Student: The target is 5-formyltetrahydrofolate cyclo-ligase from Eubacteriales.

Target sequence: MKLINTDRFAAEAKFVRLRRYRDADVVMCYVSTKEEADTWWLLKTILQDGKLPAVPRVDGDTMEFYIIESLNELEPGKFGIFEPLQQCRIYLPGGAELMAVPGVRFDESCNRMGHGRGYYDKYFGKYGQECFFKVALTTEDCVEEELADRKPHDIPMDVILTEKRVIQRDRCTVER

Starting minibinder: QEDFEFAEVDIEIIKDFFREQYEENGLTEDEFIRLFKLVFFDLEDDEEYRRLFEQFKAFFRELARARQ

Tutor: Every structure and binding change here comes from computational prediction, not from measurement.

Student: What happens if the binder takes F4V and F41E?

Tutor: The pair is predicted to impair binding severely. Both sit in loops. F4 lies against target L18, V159, V166 and Q168; the smaller valine gains a backbone hydrogen bond to Q168 but loses L18 and V166. E41 forms a salt bridge with target K14, yet gives up the ring's contacts with R165 and V166. Lost nonpolar packing may be the cost, though neither mutation is isolated. The starting design remains the incumbent.

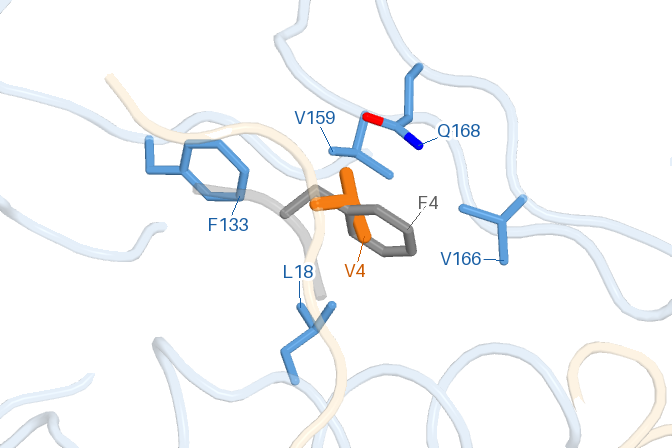
F4V beside target L18, V159, V166 and Q168, with the old side chain gray, the new one orange and target residues blue. The close-ups each come from a single predicted structure, whose polar contacts are dashed; only those that persist from model to model count as bonds in the text.

Student: What about E2K and E5K in the opening loop?

Tutor: This is expected to be a much weaker binder, with no reliable placement on the target. E2 only grazes target Q168, but E5 pairs with target R19 through both a backbone hydrogen bond and a salt bridge. Lysine there would plausibly repel the arginine.

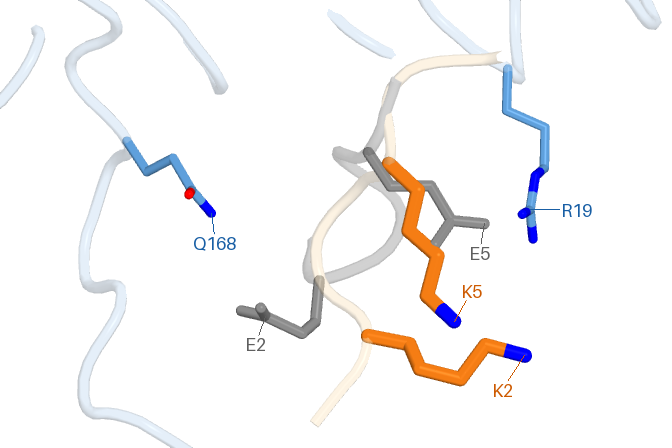
E5K and E2K with target R19 and Q168.

Student: And F6V with D16H?

Tutor: Together they are predicted to weaken binding greatly. In the opening loop, F6 nestles among target K14, R17, L18 and V166, while valine reaches only R17. Position 16, in the first helix, makes no lasting contact either way, so the missing ring is the likelier cause.

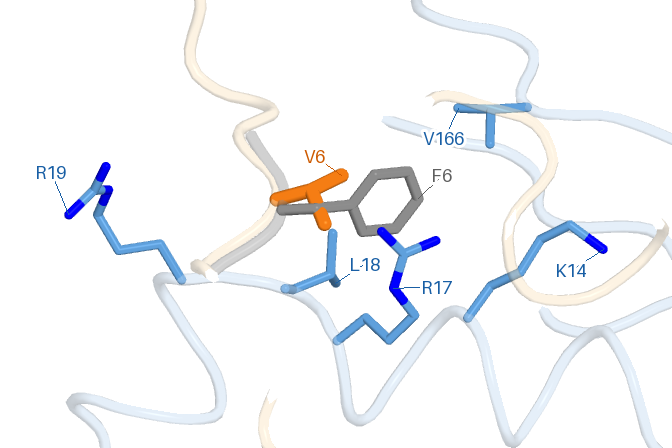
F6V among target K14, R17, L18 and V166.

Student: How do F6W and L35R fare?

Tutor: They are predicted to be harmful. Tryptophan keeps the partners F6 had, and R35, in the second helix, hydrogen-bonds to target T6, which leucine hardly reached. However, binder I14, L27 and L38 lose contact with target R17, T6 and E163, respectively. The larger side chains may shift the fit.

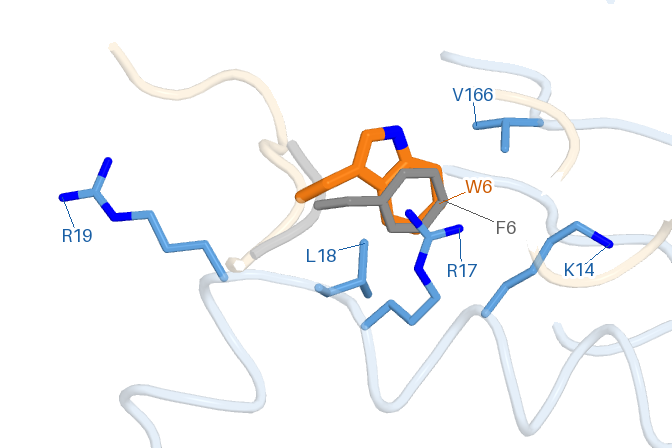
F6W among target K14, R17, L18 and V166.

Student: What does F17Y do alone?

Tutor: It is predicted to impair binding sharply, and the model cannot settle on a complex. F17, in the first helix, rests against target F9, A13 and W41. That nonpolar patch presumably lacks room or a partner for the added hydroxyl.

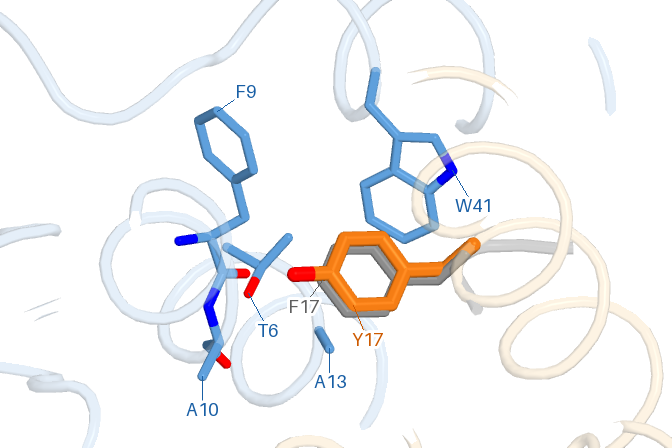
F17Y near target F9, A13 and W41.

Student: Suppose we make E2Y and F4R.

Tutor: Expect a weaker binder. Y2 reaches target V166, but R4 abandons the phenylalanine's hydrophobic patch and only makes a backbone hydrogen bond to target R19. Binder E5 also loses its salt bridge to R19. A charged side chain seems a poor substitute for that ring.

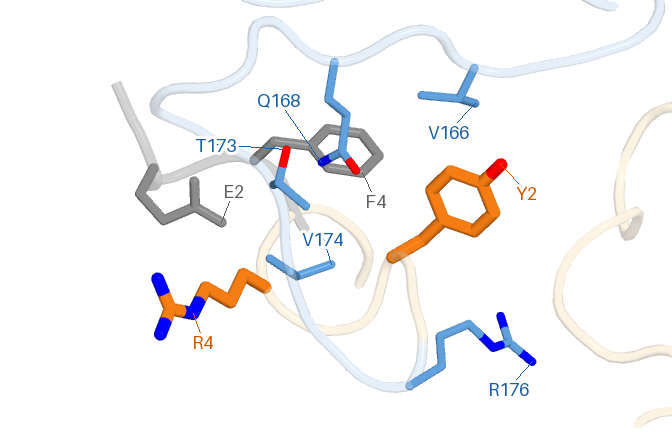
F4R and E2Y near target V166 and Q168, with the old binder laid onto the new pose.

Student: How about D16E and L43P?

Tutor: The prediction is that they are very harmful, leaving the binding position uncertain. D16 has no stable partner and loop residue L43 only brushes target R17, so contacts explain little. Proline might distort the loop next to binder D42, which forms a salt bridge with R17.

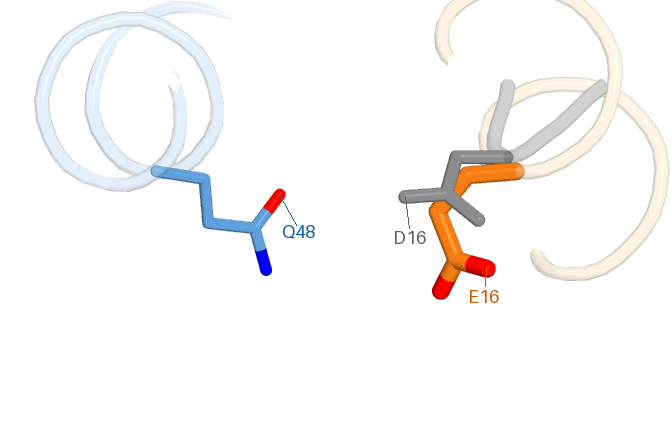
D16E with target Q48.

Student: And R34F?

Tutor: Binding is predicted to weaken greatly, and no convincing complex emerges. From the second helix, R34 forms a salt bridge with target D7. Phenylalanine cannot supply that charge, which probably accounts for the loss.

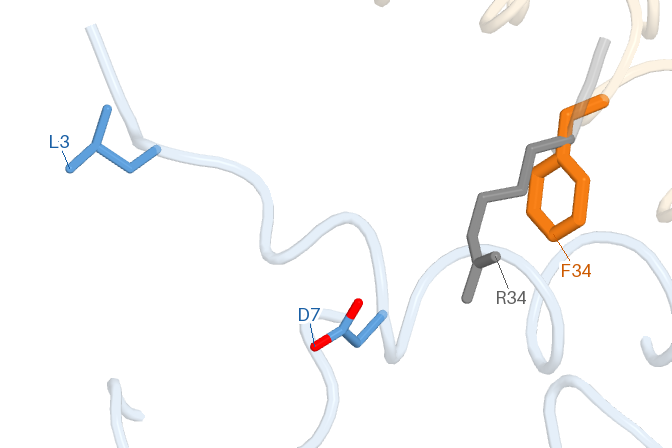
R34F near target L3 and D7.

Student: What comes of E24K and N25F?

Tutor: They are predicted to improve binding. Both lie in the first helix. E24 had no regular partner, whereas K24 forms a salt bridge with target D38. N25 only skimmed target T6 and F9, while F25 presses against both, plus N5. Binder D16 also engages target W41 and K44 now. Either the charge pairing or the added packing could be responsible, and both mutations enter the new incumbent.

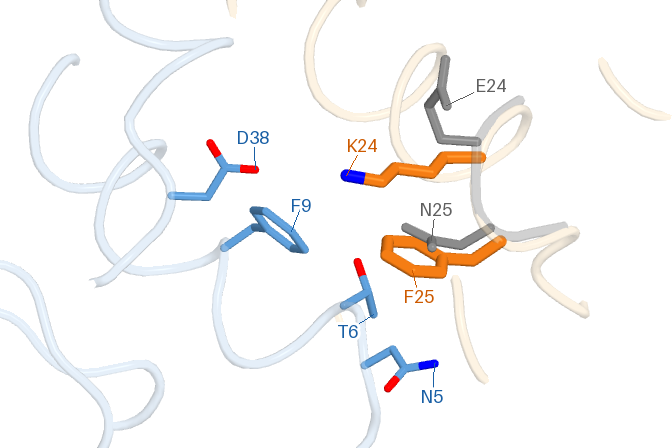
N25F and E24K with target N5, T6, F9 and D38.

Student: From there, what about F25Y and R34Y?

Tutor: That design is expected to be a far weaker binder. Y25 keeps target N5 and F9 but loses T6. In the incumbent, R34 touches target M1 and I4, hydrogen-bonds to the K2 backbone and pairs with D7; tyrosine merely grazes D7. This echoes R34F and suggests the arginine matters, though F25Y may contribute.

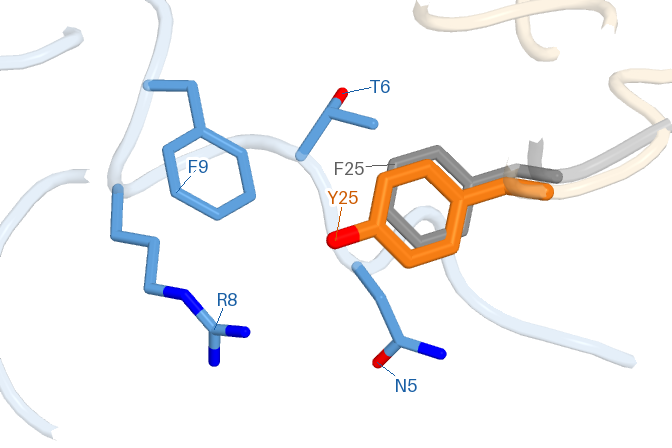
F25Y near target N5, T6 and F9.

Student: What does F41N do?

Tutor: It is predicted to strengthen binding. The ring lay against target K14, R165 and V166. Asparagine instead hydrogen-bonds to K14 and to the backbone of target E163 and K164. Its amide can both donate and accept, which seems to suit this polar spot; the earlier glutamate could only accept, although F4V clouds that comparison. F41N joins the incumbent.

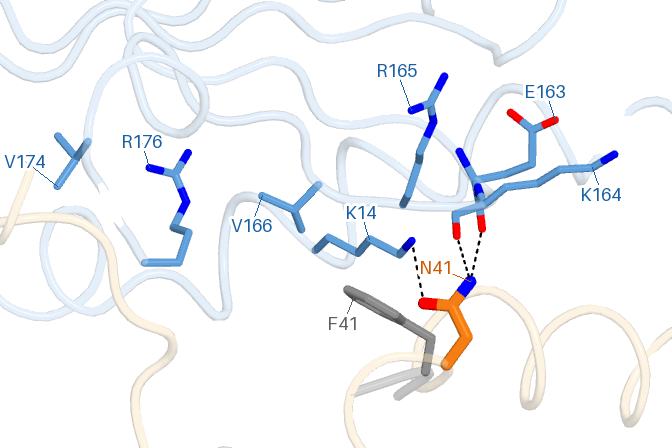
F41N with target K14, E163, K164, R165 and V166.

Student: And I13T with F17R?

Tutor: These are predicted to be highly harmful, with no dependable binding arrangement. In the incumbent's first helix, I13 covers target V16 and W41, and F17 covers F9, A13 and W41. Putting a polar and a charged side chain there probably spoils a hydrophobic seam.

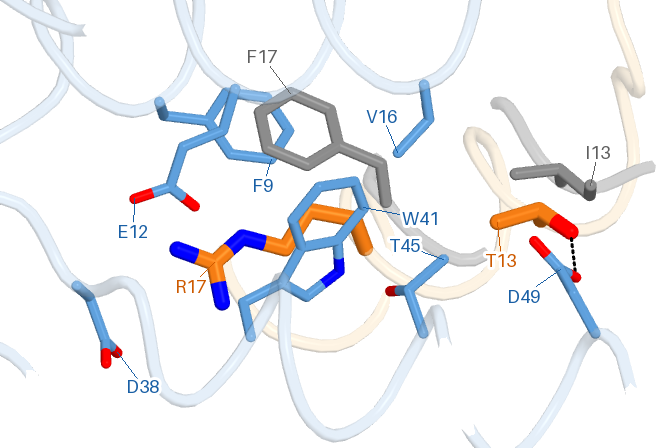
F17R and I13T near target F9, V16 and W41.

Student: What happens with A7R and F25K?

Tutor: The model predicts that they greatly impair binding. Loop residue A7 makes a backbone hydrogen bond with target R17 and tucks against R19 and R22. Arginine holds none of these, perhaps being too bulky and too positive for such neighbors. K25 only skims target I4 and N5, losing the ring's packing, so both mutations are suspects.

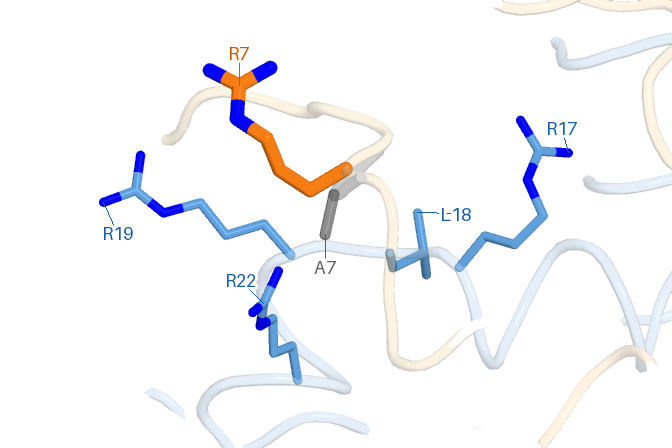
A7R beside target R17, R19 and R22.

Student: How about E31K and D42V?

Tutor: A much weaker binder is expected, and its placement is unreliable. E31, in the second helix, scarcely meets target I4. D42V removes the loop's salt bridge to target R17, making it the more obvious explanation, though an unproven one.

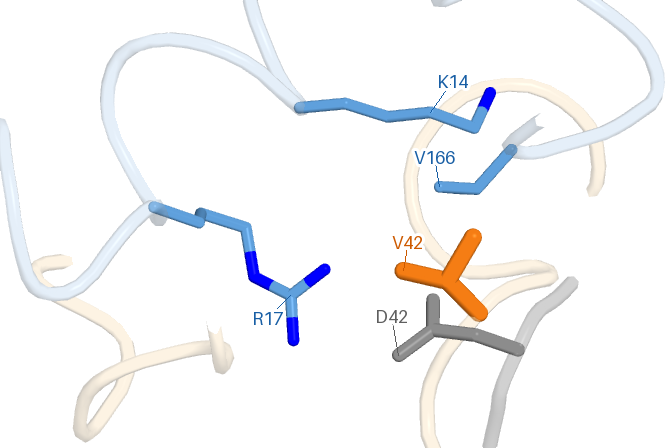
D42V near target K14, R17 and V166.

Student: What do E2S and L38S do?

Tutor: They are predicted to be helpful. In the second helix, L38 touched target D7 and E163. Serine lets go of D7, keeps both the E163 contact and the backbone hydrogen bond to target K14, and adds a hydrogen bond to the E163 backbone. A small polar residue may suit these acidic surroundings. S2 only brushes target R169, but its share cannot be separated. Both are carried into the incumbent, even though the salt bridges from binder D3 to target R20 and binder K24 to target D38 disappear.

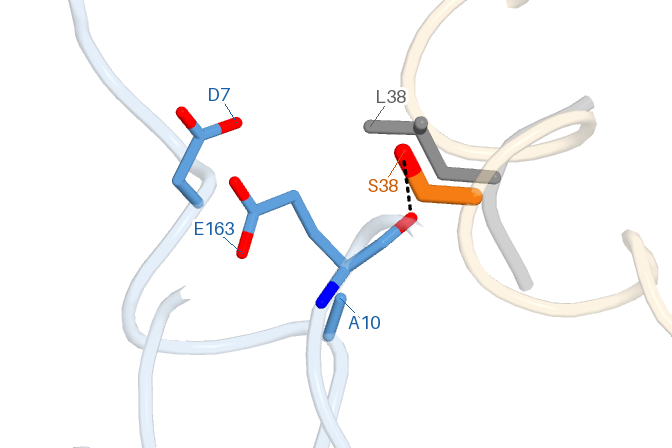
L38S with target D7, A10 and E163.

Student: And F6Y with Q21E?

Tutor: Binding is predicted to be badly impaired. Y6 retains just a glancing contact with target R17, and binder F4 slips off target F133, V159 and Q168. In the first helix, E21 loses glutamine's contact with target F9. The hydroxyl may unseat the opening loop, while the new charge may sit poorly beside a ring.

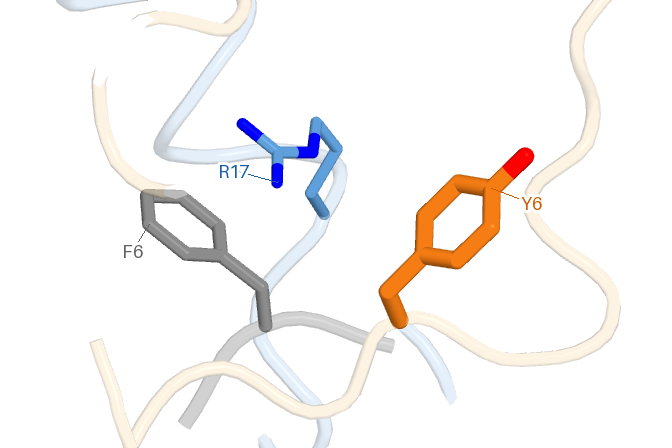
F6Y near target R17, with the old binder laid onto the new pose.

Student: What about F6M and K24P?

Tutor: They are predicted to weaken binding drastically, with no trustworthy complex. Flexible methionine may not reproduce the ring's fit against target K14, R17, L18 and V166. K24 now barely meets target F9, but proline could disrupt the helix carrying binder F25. The blame cannot be divided.

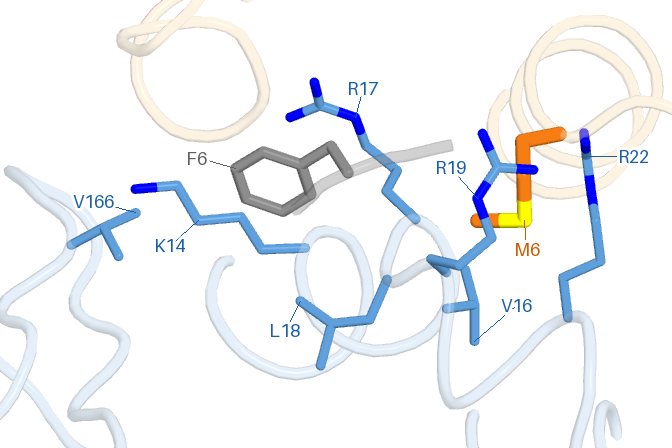
F6M among target K14, R17, L18 and V166, with the variant laid onto the earlier design's pose.

Student: Which design comes out best overall?

Tutor: The incumbent carrying E2S, E24K, N25F, L38S and F41N. It is expected to be a much stronger binder than the start, and its interface is predicted with confidence.

Its sequence: QSDFEFAEVDIEIIKDFFREQYEKFGLTEDEFIRLFKSVFNDLEDDEEYRRLFEQFKAFFRELARARQ

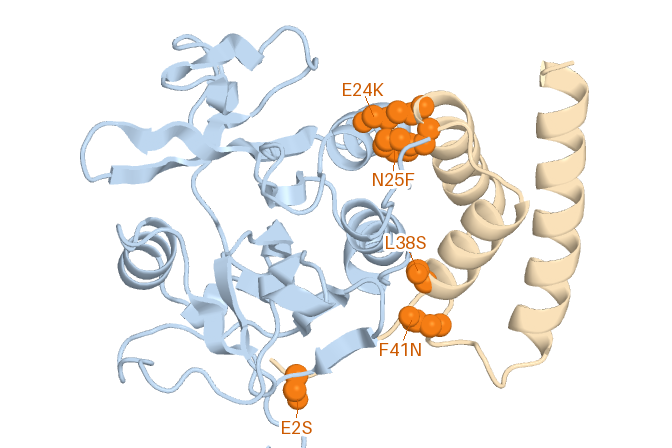
The whole final complex, with the target pale blue, the binder pale orange and side chains that differ from the start as orange spheres.

Student: So what does this target want from a binder?

Tutor: The predictions favor phenylalanines on the nonpolar patches: binder F4 and F6 around target L18 and V166, F17 against target F9, A13 and W41, and F25 against target I4 and F9. Binder I13 adds packing on W41, and a small A7 accompanies backbone pairing with target R17.

They also favor complementary charges: binder E5 with target R19, D42 with R17, D16 and E20 with K44, and R34 with D7. Near target K14 and E163, they prefer compact, neutral hydrogen bonders, namely binder N41 and probably S38.

They disfavor positive residues facing the target's arginines, aromatic replacements for binder R34, substitutes for the phenylalanines at 4, 6, 17 and 25, even tyrosine, and prolines beside contact residues. Most of these lessons come from paired mutations; only F17Y, R34F and F41N stand on their own.